# Designing a minibinder against fluoroacetyl-CoA thioesterase

The target was fluoroacetyl-CoA thioesterase from the PVC group.

Target sequence: MKSAPKIGLEHRRTFTVEQRHLIVFSDDQMPAVLSTPNLILEMEITAREALEPFLDDHERSVGVSLDIAHSAPSLLGFAVTCRARVLGVEGDVVNFQIEASDEIELLSRGHHRRRVVDTARLRRRIEKKQAKRGG

Starting binder sequence: SEDEEEEKEIALEILRELLEEFRESNFSESSKESLIRIIKNLVKYLRKEFGFTVEVVLEPYRNEDGEPEIKVVKLRVVQ

Predicted complex (target, then binder):
């Protein structure tokens, strides 16, 4: 990394719930709601963006773990703000507190770990793995 | 310096929030273990970077379902 993010560094990202984000219950009487997988994606993007300014040109971050509670629904057309906050750096791993709220209430909160990787090294690892499959 | 005091206060605020989160925990047992690790590292950070000592006492117990859990029993700032 060019520099380490400080503990307490915070990044926010807002998205609007669109049709593509919804899950429809099998019960037709239930309204469609923001799906957990799509909410998790948006929270992960927020943490990824928080770290990007600290990475060298040949570095990227990859998710290592995610542990969240999705505690409230959100609906089509609602604005959802995701927040990622640095809790600490352990070698090449950054620990985040992540959360998301809509206009009404907290939707989700949890923890996320990202590893900083060298893209050339990762590419070589991927190529080696591909070679094993090819035989 | 004023920047160092601000960094210390932010770390203390985060520590308090994490301990509250631990008490109210709706997380899995593996998540509680990860949270304990983050708390321990933050306590070390405060001591190493600012000379600021925080005593955190975590006590194991069995919940109503008989599963082991950990609760925050005591938090004391020791300067």
């Amino acid at each position: 990394m060019k520099s380490a993010p400080k503990i307490g560094l915070e990044h926010r990202r807002t998205f609007t719930v669109e049709q593509r984000h919804l899950i429809v219950f099998s019960d037709d009487q239930m309204p469609a709601v923001l799906s957990t997988p799509n909410l998790i994606l948006e929270m992960e993007i927020t943490a990824r963006e928080a770290l990007e300014p600290f990475l060298d040109d040949h570095e990227r971050s990859v998710g290592v773990s995610l542990d969240i509670a999705h505690s409230a629904p959100s609906l089509l057309g609602f604005a959802v703000t995701c927040r990622a906050r640095v809790l600490g750096v352990e070698g090449d791993v950054v620990n985040f507190q992540i959360e998301a709220s809509d206009e009404i209430e907290l939707l989700s909160r949890g923890h996320h770990r990202r590893r900083v990787v060298d893209t050339a090294r990762l590419r070589r690892r991927i190529e080696k793995k591909q070679a094993k499959r090819g035989g | 310096s004023e920047d160092e005091e601000e960094e210390k206060e932010i770390a203390l605020e985060i520590l308090r929030e994490l301990l509250e989160e631990f008490r109210e925990s709706n997380f899995s047992e593996s998540s509680k273990e990860s949270l304990i690790r983050i708390i321990k590292n933050l306590v070390k950070y405060l001591r190493k970077e600012f000379g600021f000592t925080v005593e955190v006492v975590l006590e194991p117990y069995r919940n109503e379902d008989g599963e082991p859990e950990i609760k925050v029993v005591k938090l004391r700032v020791v300067q």

All structures here were predicted, and every verdict on binding was computed from them rather than measured.

## 1. Positions 17 and 21

Swapping E to Q at position 17 and E to T at position 21 made the binder less likely to bind, by the model. In the starting design, the first template, these first-helix residues had faced the target: E17 formed a salt bridge with target R85, and E21 hydrogen-bonded to target H111. The variant could not be placed reliably. Losing negative charge opposite an arginine-rich surface may have been responsible, but the swaps were not separated. The template was kept.

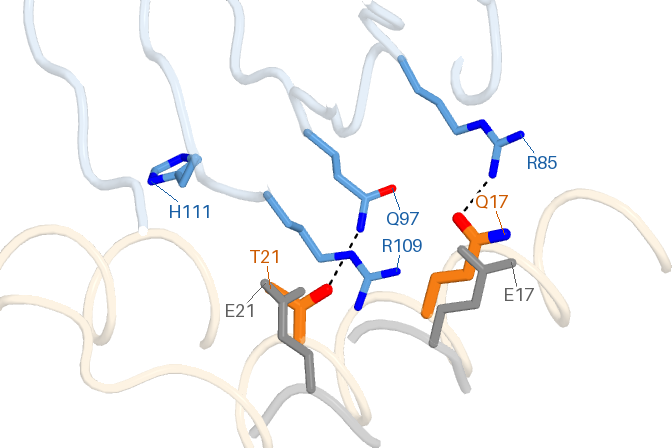
The swaps E to Q at position 17 and E to T at position 21 near target R85, Q97, R109 and H111, with old side chains gray, new ones orange and target residues blue. Only one of the repeated predictions is pictured each time, with dashes for its possible hydrogen bonds; the description keeps to bonds found in a majority of the models.

## 2. Positions 13 and 31

With E to D at position 13 and S to Q at position 31, the predicted likelihood of binding was about the same. Neither residue at 13 touched the target consistently. On the second helix, Q31 still lay against target D67 but lacked the hydrogen bond made by S31, suggesting that this bond was dispensable. Neither swap was retained.

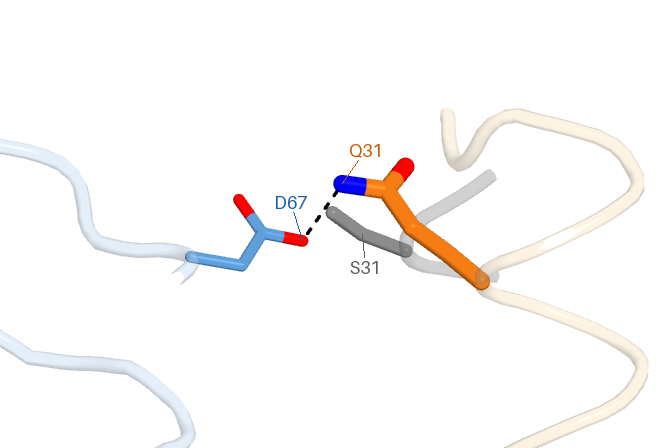
S to Q at binder position 31, beside target D67.

## 3. Positions 7 and 21

The model found a design carrying E to D at position 7 and E to G at position 21 about as likely to bind as the template, which stayed in place. The shorter D7 preserved the salt bridge to target K6. Glycine gave up the contact with target H111, which binder L35 now touched, while binder L18 left target L87. The long glutamate at 21 therefore appeared unnecessary.

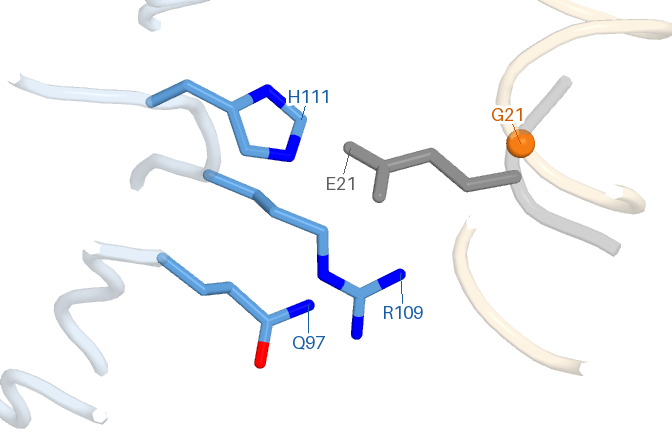
E to G at binder position 21, with target Q97, R109 and H111.

## 4. Positions 31 and 37

Changing S to K at position 31 and R to Q at position 37 left the modelled chance of binding essentially level. K31 formed a salt bridge with target D67. Q37 removed a positive charge near target R113 and only grazed target E90, and binder L18 lost contact with target L87. The tidier electrostatics brought no net gain, perhaps because exposed charges are screened by water. The template did not change.

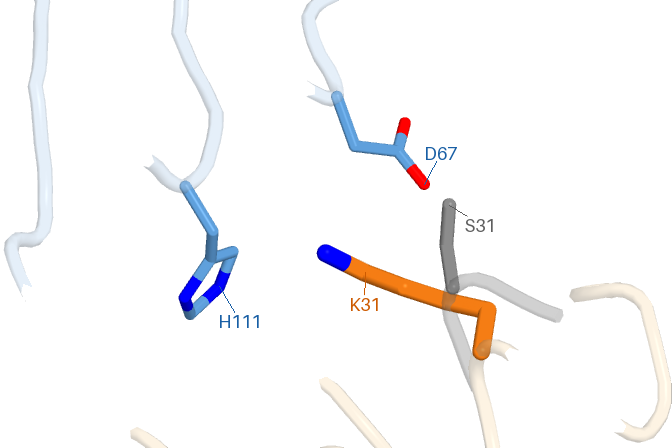
S to K at binder position 31, near target D67 and H111.

## 5. Positions 31, 33 and 42

The swaps S to L at position 31, E to R at position 33 and L to I at position 42 yielded a design more likely to bind, by the model. L31 traded the serine's hydrogen bond for contact with both target D67 and H111. Position 33 stayed clear of the target, and I42 only brushed target I7 and L87, whereas L42 had rested against I7.

Binder I14 also reached target R85 and binder L35 met target H111, although L18 left target L87. Greater nonpolar coverage of the histidine was a plausible explanation, but no swap was isolated. This design became the template.

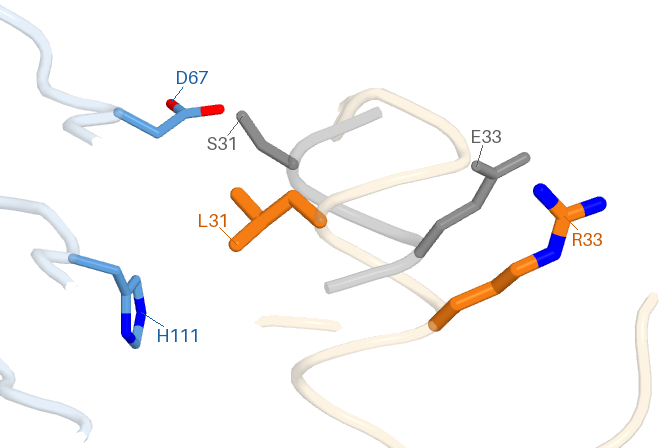
S to L at binder position 31 and E to R at position 33, with target D67 and H111.

## 6. Positions 34 and 41

Binding became less likely in the model after S to D at position 34 and N to H at position 41. S34 had lightly touched target N95 and R113, and D34 kept only the faint contact with R113. H41 hydrogen-bonded to target E90, which N41 had scarcely reached in this template. The contacts did not explain the decline, though a carboxylate at 34 might have been costly to shield from water. Both swaps were dropped.

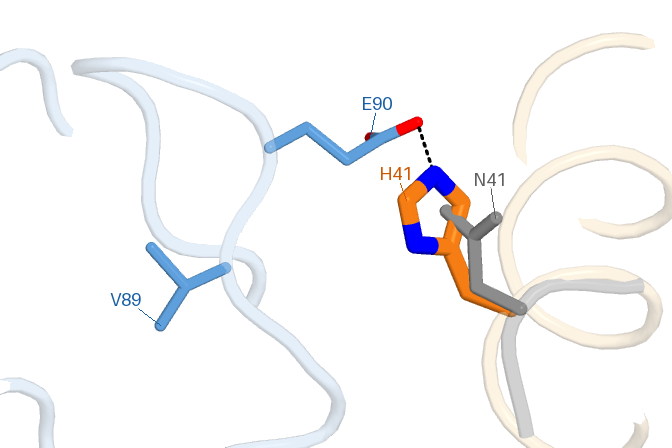
N to H at binder position 41, near target V89 and E90.

## 7. Positions 17 and 45

A design with E to Y at position 17 and Y to F at position 45 was far less likely to bind, by the model, and was discarded. E17 had paired with target R85 and R109, and Y45 had leaned on target I7. No dependable complex emerged for the variant. Phenylalanine retains the aromatic ring, whereas tyrosine cannot replace a negative charge, so position 17 was the likelier cause, consistent with design 1.

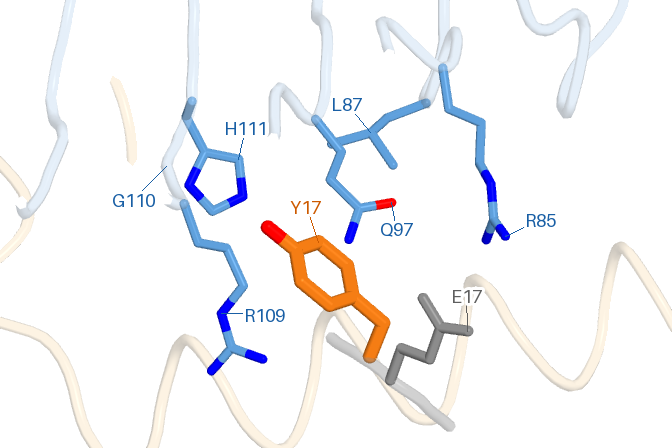
E to Y at binder position 17, with target R85, L87, Q97, R109 and H111.

## 8. Positions 14, 21 and 37

Combining I to E at position 14, E to H at position 21 and R to I at position 37 sharply lowered the predicted likelihood of binding. In the template, I14 sat against target I7 and R85, E21 hydrogen-bonded to target H111, and R37 formed a salt bridge with target E90. The variant's placement was too uncertain to assign contacts. Putting a charge beside target I7 may have been costly, although any of the swaps could have contributed. None was kept.

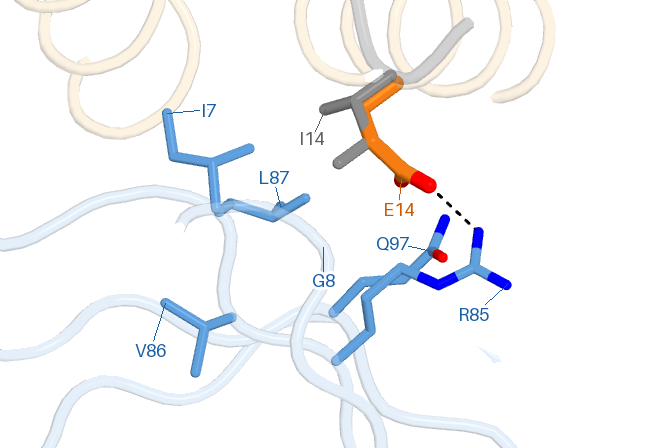
I to E at binder position 14, among target I7, G8, R85, V86 and L87.

## 9. Position 52

The single swap F to V at position 52 made no appreciable difference to the modelled chance of binding. This loop position had no consistent contact with the target before or after, which probably explained its tolerance of a smaller side chain. The template retained F52.

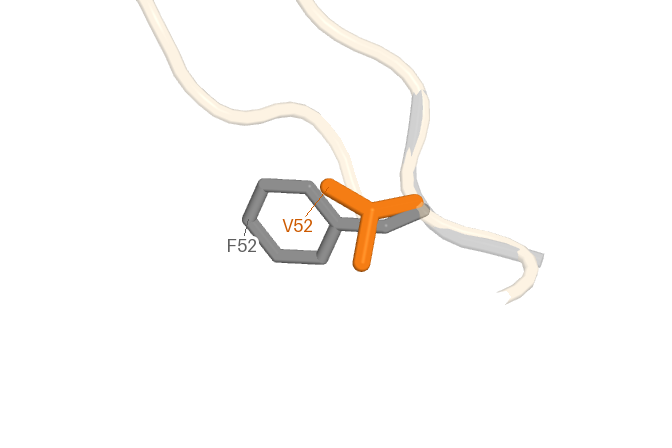
F to V at binder position 52, with no target residue near enough to be drawn.

## 10. Positions 14 and 35

After I to Q at position 14 and L to N at position 35, the binder was much less likely to bind, by the model. I14 had contacted target I7 and R85, and L35 had rested on target H111. With polar amides in their place, the model could not settle on a binding arrangement. Together with design 8, this suggested a need for nonpolar bulk at 14, though position 35 may have shared the blame. The template stood.

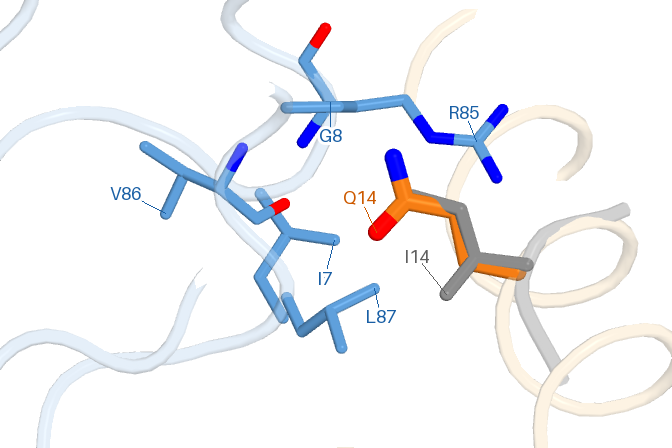
I to Q at binder position 14, near target I7, G8, R85, V86 and L87.

## 11. Positions 21 and 38

The model rated a design with E to D at position 21 and I to N at position 38 as more likely to bind. D21 exchanged the hydrogen bond to target H111 for a salt bridge with target R109. Where I38 had simply touched target L87 and N95, N38 stayed against L87 and hydrogen-bonded to N95 and H111, so its amide had polar partners.

Binder F27 also reached target A69, binder S30 hydrogen-bonded to target D67, and binder L31 met target G110, while R37 lost its salt bridge to target E90. The gain may have reflected this broader resettling, and could not be assigned to either swap. Both entered the template.

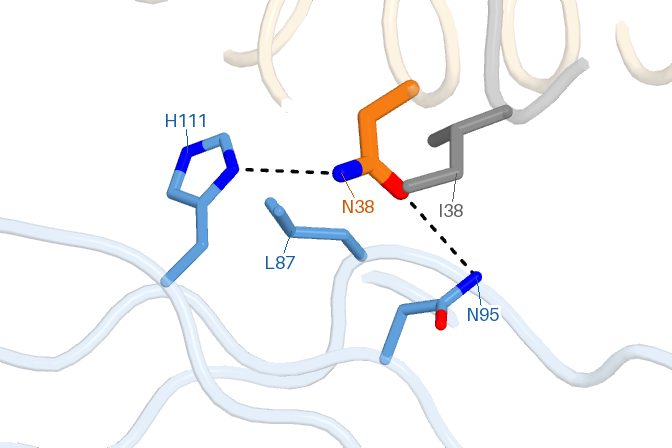
I to N at binder position 38, with target L87, N95 and H111.

## 12. Positions 31 and 37

Predicted binding became far less likely with L to S at position 31 and R to Q at position 37. L31 had spanned target D67, I68, G110 and H111, whereas S31 reached only D67, through a hydrogen bond. Q37 merely skimmed target E90. Binder F27, S30 and S34 lost their respective interactions with target A69, D67 and H111, and new polar contacts along the first helix did not compensate. Because Q37 had been tolerated in design 4, losing the leucine was the likelier cause. The template was unchanged.

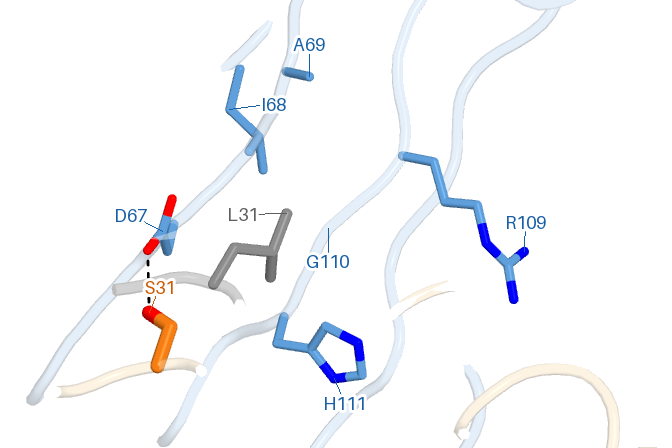
L to S at binder position 31, with target D67, I68, A69, G110 and H111.

## 13. Positions 41 and 72

Introducing N to L at position 41 and V to A at position 72 made the design more likely to bind, by the model. N41 had hydrogen-bonded to target E90. L41 instead lay against that residue, and binder R37 regained its salt bridge to it. Position 72, in a strand, made no steady target contact in either form. Leucine may have suited the glutamate's carbon chain and favored the helix, although an indirect effect of A72 was not excluded. Both swaps were carried forward.

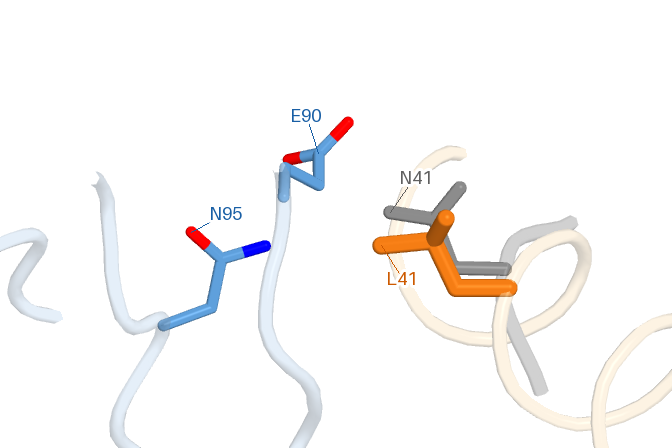
N to L at binder position 41, beside target E90 and N95.

## 14. Positions 30 and 37

A design bearing S to N at position 30 and R to D at position 37 was neither clearly more nor less likely to bind, by the model. N30 only grazed target D67, losing the serine's hydrogen bond. D37 lost the salt bridge to target E90 but also removed the like charge near target R113. These effects may have cancelled, or each may have been small. The template kept S30 and R37.

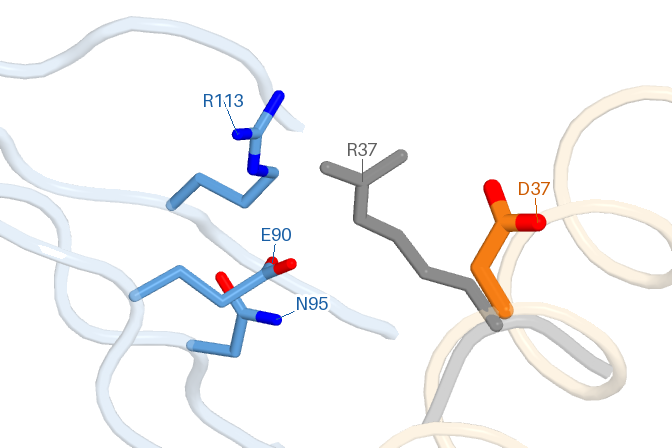
R to D at binder position 37, with target E90, N95 and R113.

## 15. Positions 18 and 34

The swaps L to V at position 18 and S to N at position 34 left the binder far less likely to bind, by the model. V18 still touched target L87, as L18 had. S34 had hydrogen-bonded to target H111, but N34 only brushed N95, H111 and R113, and binder N38 lost its hydrogen bond to target N95. New hydrogen bonds from binder D21 to target Q97 and binder S28 to target D67 did not offset this. Alongside design 6, the result suggested little room at 34, though valine's weaker helix preference could also have mattered. Neither swap was adopted.

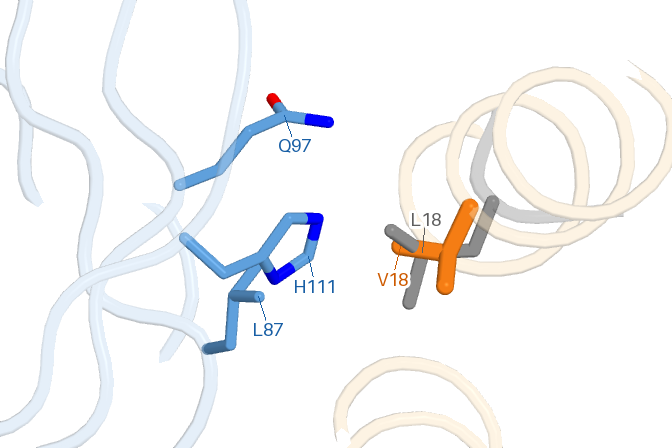
L to V at binder position 18, near target L87, Q97 and H111.

## 16. Position 35

On its own, L to I at position 35 made binding more likely in the model. Both side chains rested against target H111, so the contacts did not reveal why. Isoleucine branches closer to the backbone and may have fitted the histidine ring better while remaining nonpolar. This design became the template.

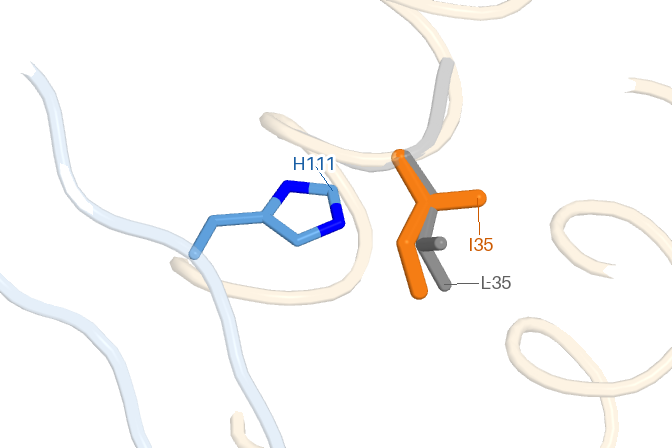
L to I at binder position 35, beside target H111.

## 17. Position 22

With F to V at position 22, the predicted likelihood of binding stayed about where it was. Neither side chain at this first-helix position engaged the target consistently. Binder L31 gained contact with target I68, without evident benefit, and the template retained F22.

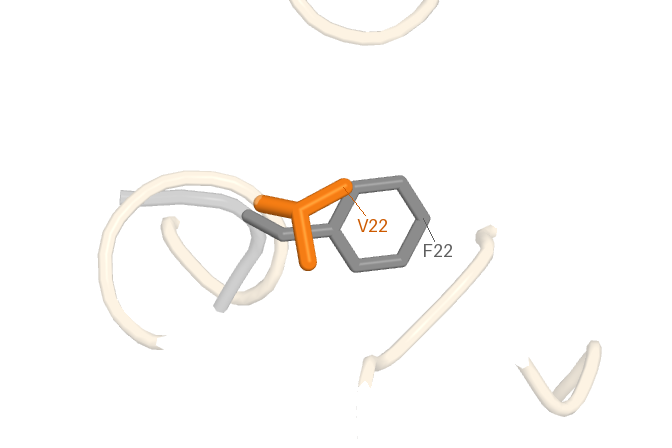
F to V at binder position 22, with no target residue close enough to be shown.

## The final design and what the predictions favored

Design 16 was the best overall. It was far more likely to bind than the starting design, by the model, and its interface was predicted with confidence. It differed from the start by carrying D21, L31, R33, I35, N38, L41, I42 and A72.

Final binder sequence: SEDEEEEKEIALEILRELLEDFRESNFSESLKRSIIRNIKLIVKYLRKEFGFTVEVVLEPYRNEDGEPEIKAVKLRVVQ

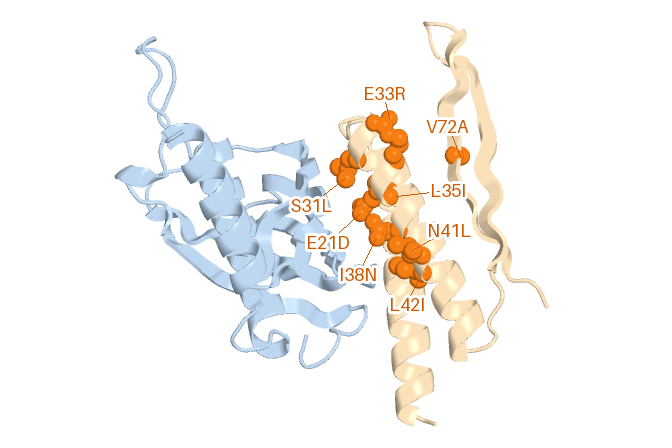
The whole final complex, with the target pale blue, the binder pale orange and side chains that differ from the start shown as orange spheres.

The predictions favored two helices laid across the target's strands, although most swaps came in groups and individual preferences remain inferences. On the first helix, they favored nonpolar I14 against target I7 and R85, and acidic E17 toward target R85 and R109. D21 also paired with R109, though glycine had been tolerated there. Binder E7, F27 and Y45 extended the interface to target K6, A69 and I7, respectively.

On the second helix, the predictions favored surrounding target H111 with nonpolar L31 and I35 and a small hydrogen-bonding S34. They also favored an amide at 38, next to target L87 and N95, and leucine at 41 against target E90. The polar contacts of binder S30 and R37 appeared optional.

Designs fared worse in the model when they included polar residues at 14 or 35, neutral residues at 17, larger residues at 34, or a return to serine at 31. The predictions thus favored avoiding those changes and preserving a close fit around target H111, since an added hydrogen bond or salt bridge did not reliably help.